Biochemist: The target is an HTH arsR-type domain-containing protein.

Its sequence is: MLASNIFFPELLAHTGQAASLLKAISNEHRLMILCTLQSGELSVGALNKSVSLSQSALSQHLAVLRKDNLVATRRDSQTIYYTIADERVLVLMQTLQTMFSQPEEKREMELS

The starting minibinder is: SSREQDIRDMKKFKAMLERLAKRLERWMEANKHSSEKVRAKLARAHSTLTFAIAVLRAEIKRKQ

Co-folded model of the target and the binder:
């Protein structure tokens, strides 16, 4: 009972938006940017240190993510910070982080 | 082309998610007697992955 009505209408309502979201994050570089951001906001400089991209390539990927509202910006003086702005992206990134950060031999998922 | 690159990206991402989902299924079997909290968390993660896989599969088919 918990999920039947909520899940079915939600799936139908999200089909086009979910496809656009998953297409945008399927790119290896954009996926890496989002995985890096899942722990919290980062400045463009900090992101550039974490990802192996030129500053111009990073800027282009961030623009794609901004256009799809997957990230948002916050300005603090001369510094721009990026954060994940889509709850579905955050959930997916946290799921991926859990799967990648645990050795296959571990039996229990780490709880947060 | 941008379209062809998008399709390649989606296929690689879907394949990765499929591998992770299979690994998660093994964890779910290993934890079938664990607490409700642990089982629910694993089931939620699995639902997240299978939903994403289904959407990617449909989108790849539409674009081909």
């Amino acid at each position: 009972m918990l999920a039947s009505n909520i899940f079915f209408p939600e799936l139908l309502a999200h089909t086009g938006q979910a496809a656009s979201l998953l297409k945008a994050i399927s790119n290896e570089h954009r996926l890496m940017i989002l995985c890096t951001l899942q722990s919290g906001e980062l400045s463009v400089g900090a992101l550039n240190k974490s990802v192996s991209l030129s500053q111009s390539a990073l800027s282009q990927h961030l623009a794609v993510l901004r256009k799809d509202n997957l990230v948002a910006t916050r300005r603090d003086s001369q510094t721009i910070y990026y954060t994940i702005a889509d709850e579905r992206v955050l959930v997916l990134m946290q799921t991926l982080q859990t799967m990648f950060s645990q050795p296959e031999e571990k039996r229990e998922m780490e709880l947060s | 082309s941008s379209r062809e690159q998008d399709i390649r990206d989606m296929k690689k991402f879907k394949a990765m998610l499929e591998r992770l989902a299979k690994r998660l299924e093994r964890w779910m079997e290993a934890n079938k007697h664990s607490s409700e909290k642990v089982r629910a968390k694993l089931a939620r993660a699995h639902s997240t992955l299978t939903f994403a896989i289904a959407v990617l599969r449909a989108e790849i088919k539409r674009k081909q």

Structural biologist: Nothing here is measured in a lab: the structures are predicted, and each outcome comes from a computed score for the interface.

Biochemist: The first round swaps Ala52→Phe in the binder's second helix. What happens?

Structural biologist: It is predicted to weaken binding, so the starting design remains the parent, the design each swap is made on and compared with. Ala52 rests against target Leu22. Phenylalanine also reaches target Leu92, but the binder shifts, and its first helix loses contacts with target Ser26, Leu31 and Leu96. Accommodating the ring seems to cost more than it brings in this design.

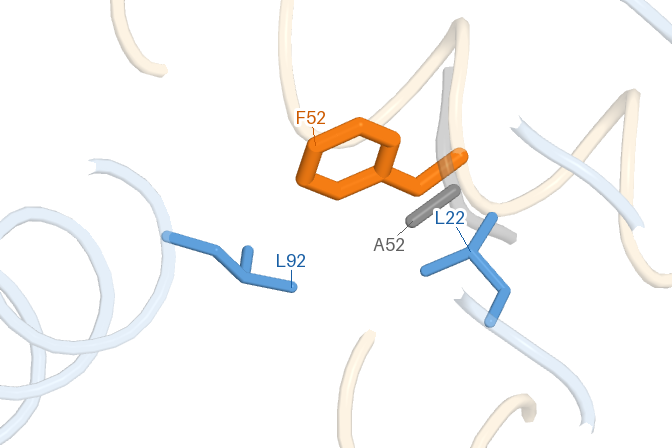
Ala52→Phe beside target Leu22 and Leu92, with the old side chain gray, the new one orange and target residues blue. These views use one predicted model apiece and draw its polar contacts as dashes; a bond that most other predictions lack is treated as absent in the text.

Biochemist: What about Phe13→Asp, in the first helix?

Structural biologist: That is far inferior by the score, and is dropped. Phe13 lies against target Ile25, Ser26 and Leu31. The variant cannot be placed reliably, so its contacts are unknown, but a small, charged side chain probably makes a poor partner for that largely hydrophobic patch.

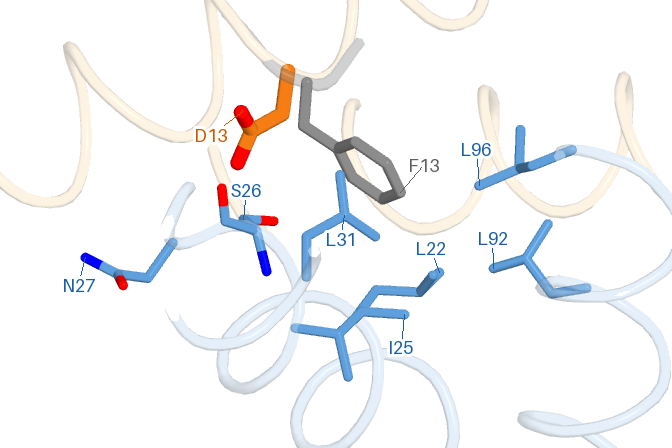
Phe13→Asp laid onto the parent's pose, near target Ile25, Ser26 and Leu31.

Biochemist: And Thr48→Tyr, in the second helix?

Structural biologist: The swap is predicted to destabilize the complex greatly, so the parent stays. Thr48 only grazes target Val91, Leu92 and Thr95. With tyrosine, no trustworthy arrangement emerges. Its long, rigid ring may simply not fit there.

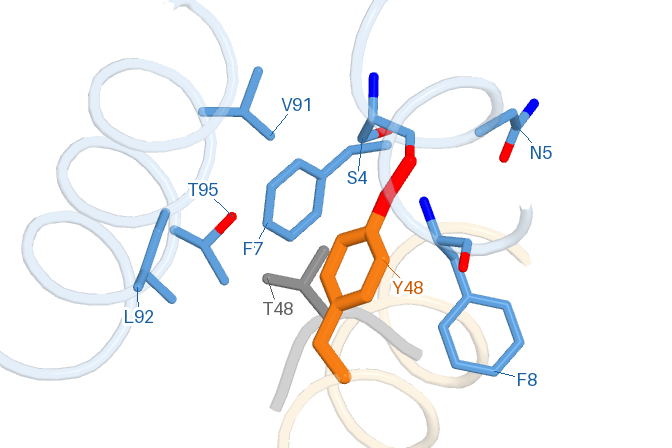
Thr48→Tyr with target Phe8, Val91, Leu92 and Thr95.

Biochemist: How does Asp6→Tyr fare, near the binder's N-terminus?

Structural biologist: Predicted binding is much weaker, and the aspartate stays. Asp6 sits against target Lys23, and removing a negative charge beside that lysine may matter. That is only a guess, because the variant's docking is too uncertain to interpret.

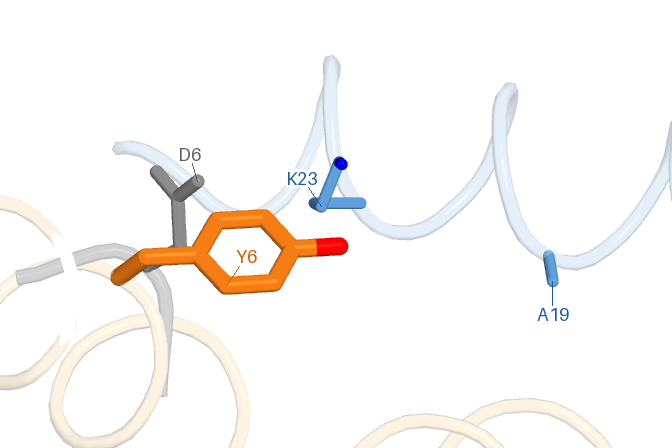
Asp6→Tyr laid onto the parent's pose, near target Ala19 and Lys23.

Biochemist: What does Phe51→Arg do in the second helix?

Structural biologist: It is predicted to weaken binding sharply, and is set aside. Phe51 has no consistent partner in this parent. Arginine reaches target Leu12, but the binder moves, separating its Met10, Met16 and Leu20 from target Ser26, Leu96 and Met99, respectively. A charge in these hydrophobic surroundings may upset the whole arrangement.

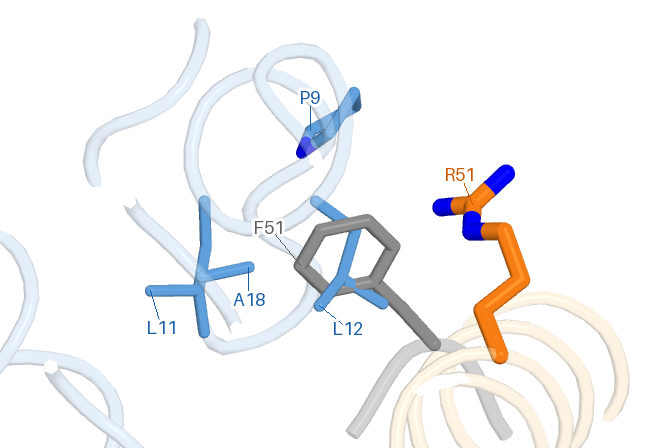
Phe51→Arg with target Pro9, Leu11, Leu12 and Ala18.

Biochemist: Back at binder position 48, what about Thr48→Ile?

Structural biologist: This is predicted to strengthen binding, and the variant becomes the parent. Where threonine hardly meets the target, isoleucine settles against its Phe8 and Val91. It branches like threonine but is nonpolar and a little larger, which plausibly suits this patch without tyrosine's bulk. Elsewhere, binder Lys12 gains a salt bridge to target Glu28, and binder Arg44 a hydrogen bond to the backbone of target Ile6.

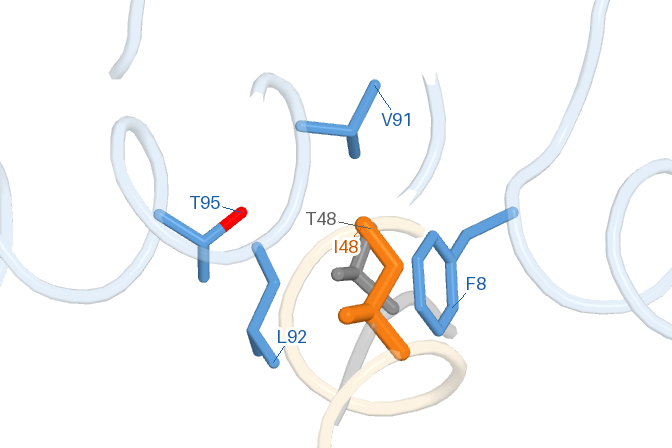
Thr48→Ile with target Phe8, Val91, Leu92 and Thr95.

Biochemist: The next round is Ala45→Met, about a helical turn away. How does it compare?

Structural biologist: It is superior by the score, so Met45 joins Ile48 in the parent. Alanine just brushes target Thr95, whereas methionine lies along Thr95, Thr98 and Met99 of that target helix. The long, flexible side chain appears to fill space a methyl group leaves empty. Binder Val38 and Ile48 also gain contacts with target Leu111 and Leu92, respectively, although the hydrogen bond from binder Arg44 disappears.

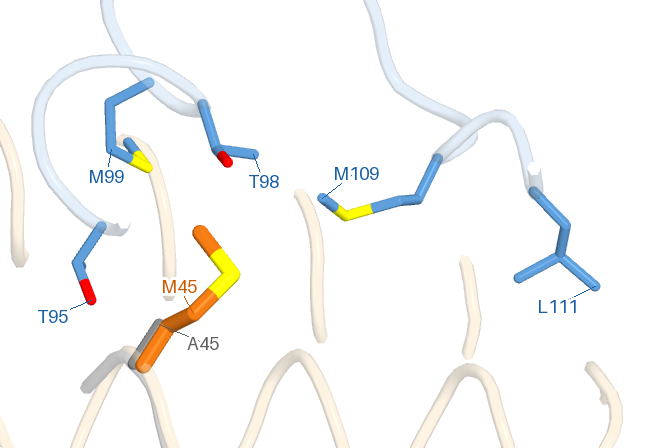
Ala45→Met with target Thr95, Thr98 and Met99.

Biochemist: What follows from Lys12→Tyr in the first helix?

Structural biologist: Predicted binding is about unchanged, and the parent keeps lysine. The salt bridge to target Glu28 goes, and tyrosine finds no lasting contact in its place. That suggests the bridge contributes little, as is common when water competes for both charges.

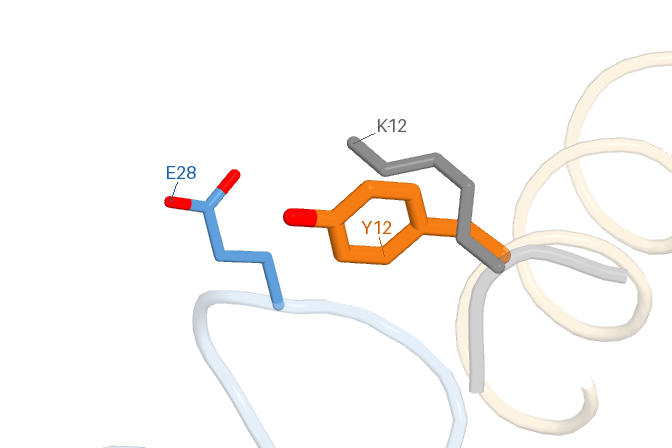
Lys12→Tyr beside target Glu28.

Biochemist: And Lys63→Leu, near the binder's C-terminus?

Structural biologist: The two designs are level by the score, so the swap is not kept. Lys63 sits close to target Lys23, positive beside positive. Leucine removes that pairing and only skims the lysine, while binder Trp27 gains a hydrogen bond to the backbone of target Glu104. Any repulsion seems to be mild.

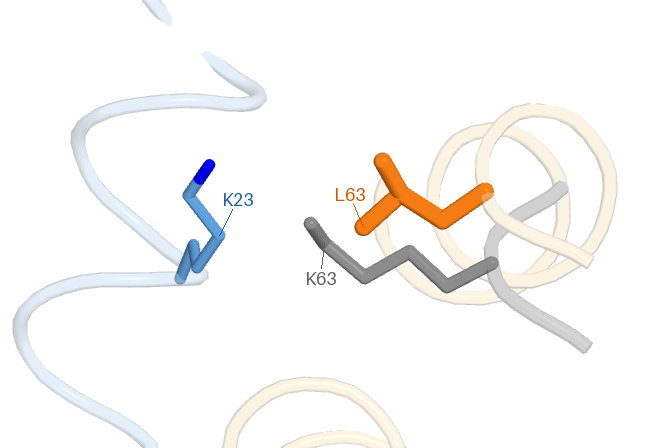
Lys63→Leu beside target Lys23.

Biochemist: How about Leu24→Val, in the first helix?

Structural biologist: It is predicted to destabilize the complex, and leucine stays. Both side chains touch target Met99, so the local contacts don't explain it, though binder Ile48 loses its contact with target Leu92. Valine is shorter and less favorable in a helix, and either could contribute.

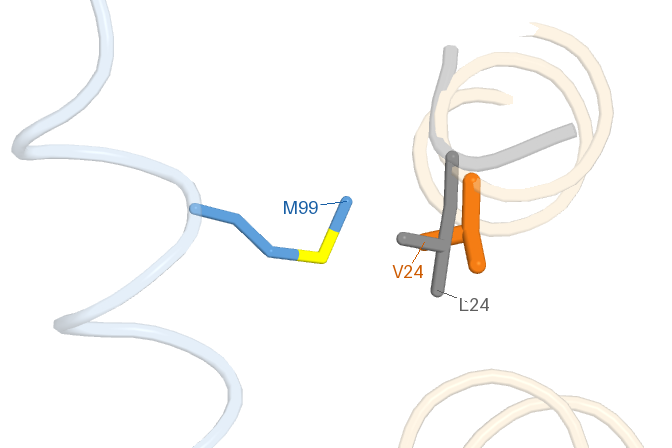
Leu24→Val beside target Met99.

Biochemist: What does Leu56→Tyr give in the second helix?

Structural biologist: A design that is inferior by the score and goes no further. Leu56 leans on target Leu22. Tyrosine keeps that contact, hydrogen bonds to the same residue's backbone and reaches target Ser26. Binder Arg26 also gains a salt bridge to target Glu104. However, binder Phe13 trades target Ile25 for Leu96, so the larger side chain may disturb how Phe13 sits. Extra contacts need not add up to a better interface.

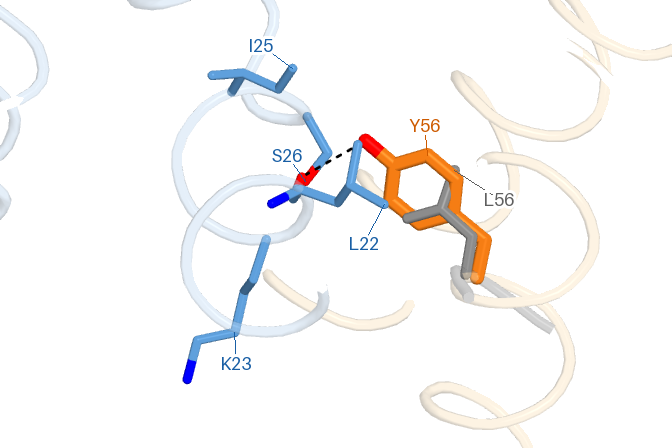
Leu56→Tyr with target Leu22, Lys23, Ile25 and Ser26.

Biochemist: Suppose a charge is reversed, with Lys63→Glu?

Structural biologist: There is no appreciable change in predicted binding, and the parent stands. Glutamate turns the like-charge pairing with target Lys23 into a salt bridge. Binder Asp6 bridges to that lysine too, and binder Phe51 meets target Phe8. With positive, neutral and negative side chains all scoring alike, this helix end seems to matter little.

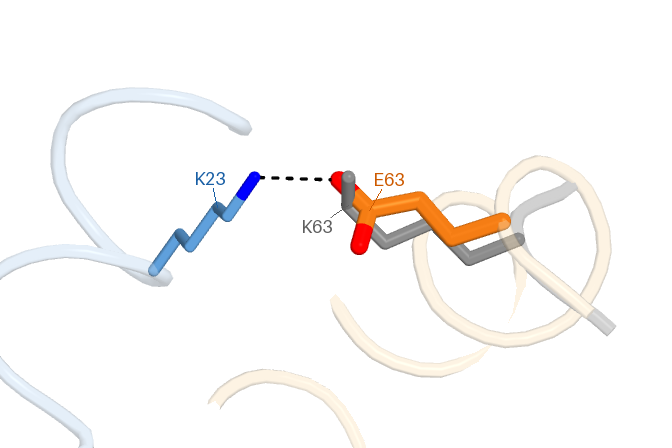
Lys63→Glu beside target Lys23.

Biochemist: Returning to the first helix, what about Phe13→Met?

Structural biologist: Methionine is predicted to weaken binding, so Phe13 remains. It holds on to target Ser26 and Leu31 but loses Ile25, while farther off binder Ala30 moves from target Arg107 to Lys106. The penalty is smaller than with aspartate on the earlier parent. I infer that hydrophobicity helps here, and that a broad ring covers the patch better than a thin chain.

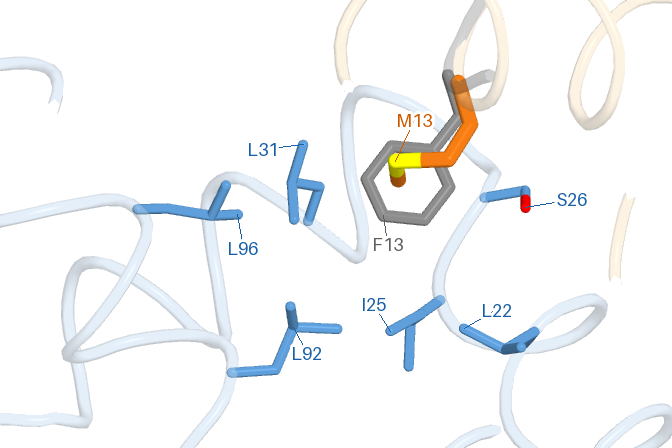
Phe13→Met with target Ile25, Ser26 and Leu31.

Biochemist: And Glu59→Asp, late in the second helix?

Structural biologist: It scores about the same and is not carried forward. Either acid rests against target Ala19, and binder Phe51 picks up target Phe8 in the variant. Glutamate's extra methylene appears unimportant.

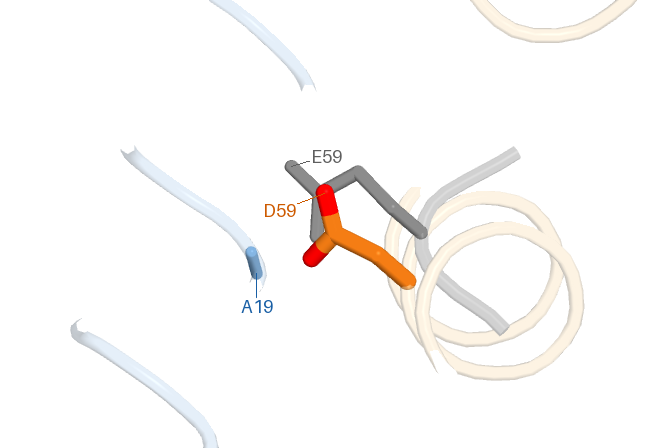
Glu59→Asp beside target Ala19.

Biochemist: How does the round with Met16→Gln, in the first helix, turn out?

Structural biologist: The complex is predicted to be less stable, so methionine is retained. Met16 nestles against target Leu96 and Phe100, while glutamine keeps no regular contact. The two are similar in length, which points to the polar amide as a poor match for that hydrophobic surface.

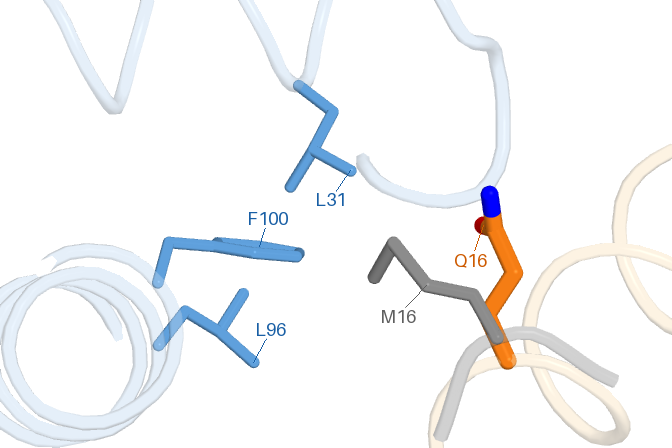
Met16→Gln with target Leu31, Leu96 and Phe100.

Biochemist: What about a larger ring in the second helix, Phe51→Trp?

Structural biologist: By the score it is a tie, and the parent is unchanged. Phe51 now touches target Ala18. Tryptophan instead contacts target Leu12, Leu22 and Arg88, with a hydrogen bond to the Leu12 backbone. The site apparently accepts either aromatic residue, in contrast to arginine on the starting design.

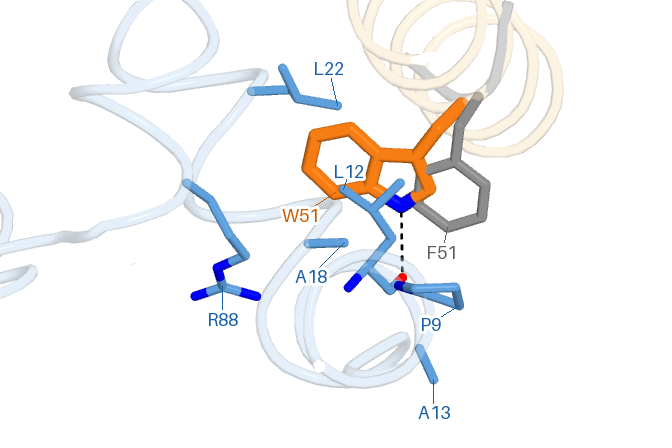
Phe51→Trp with target Leu12, Ala18, Leu22 and Arg88.

Biochemist: And Met16→Leu?

Structural biologist: Predicted binding holds about steady, and Met16 stays. Leucine gives up target Leu96 and Phe100 and only brushes Leu31, while binder Ile48 gains target Phe7. Glutamine loses the same contacts and fares worse, so those contacts alone can't explain the difference. Staying nonpolar may be what counts.

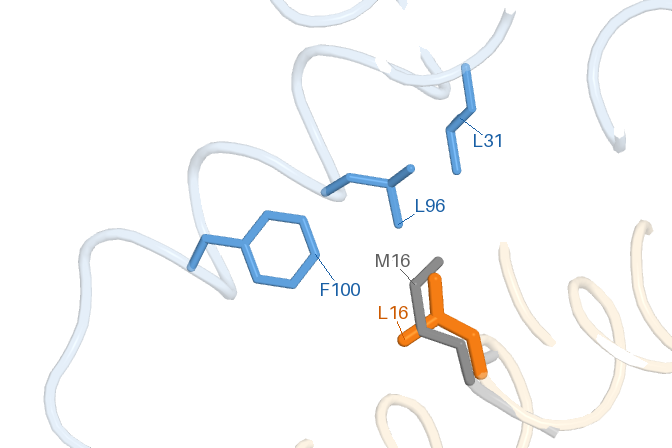
Met16→Leu with target Leu31, Leu96 and Phe100.

Biochemist: What happens with Ala52→Tyr?

Structural biologist: It comes out roughly even by the score and is not adopted. In place of alanine's contact with target Leu22, tyrosine reaches target Ile25 and Leu92 and hydrogen bonds to the backbone of target Arg88. Binder Phe13, Arg26 and Glu59 gain contacts, but binder Asp9 loses its hydrogen bond to target Asn27, and binder Met10 and Val55 part from target Lys23 and Ala18. Gains and losses may cancel. Size alone therefore can't explain the earlier phenylalanine result; the hydroxyl or the different parent could be responsible.

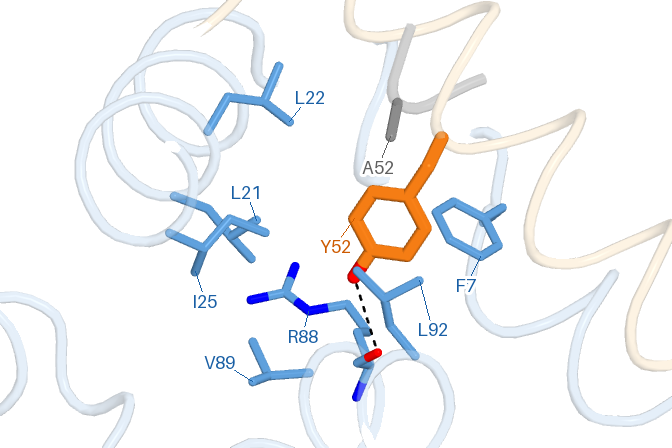
Ala52→Tyr with target Leu22, Ile25, Arg88 and Leu92.

Biochemist: Which design ranks highest overall?

Structural biologist: The one carrying Thr48→Ile and Ala45→Met. It is far superior to the start by the score, and its interface is predicted with confidence.

Its sequence is: SSREQDIRDMKKFKAMLERLAKRLERWMEANKHSSEKVRAKLARMHSILTFAIAVLRAEIKRKQ

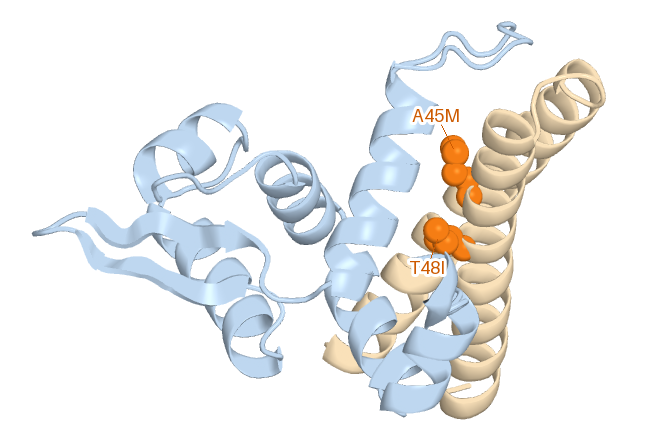
The whole final complex, with the target pale blue, the binder pale orange, and binder Met45 and Ile48 as orange spheres.

Biochemist: So what does this target want from a binder?

Structural biologist: The predictions favor a well-fitted hydrophobic face across both helices. On the second, that means a long nonpolar side chain at position 45 for target Thr95, Thr98 and Met99, and a compact, branched one at 48 for target Val91 and Leu92. Binder Ala52, Val55 and Leu56 cover target Leu22, with an aromatic residue alongside at 51.

On the first helix, they favor phenylalanine at 13 for target Ile25, Ser26 and Leu31, methionine or leucine at 16, and leucine at 24, which joins binder Leu20 and Trp27 around target Met99. Binder Asp6 is worth keeping beside target Lys23.

They disfavor aspartate at 13, glutamine at 16 and arginine at 51, all polar groups in hydrophobic surroundings. Also best avoided are tyrosine at 6, 48 or 56 and smaller side chains at 13 or 24, while a ring at 52 is neutral at best. The swaps at binder positions 12, 59 and 63 make little difference, so nonpolar fit appears to do more for predicted binding than extra salt bridges.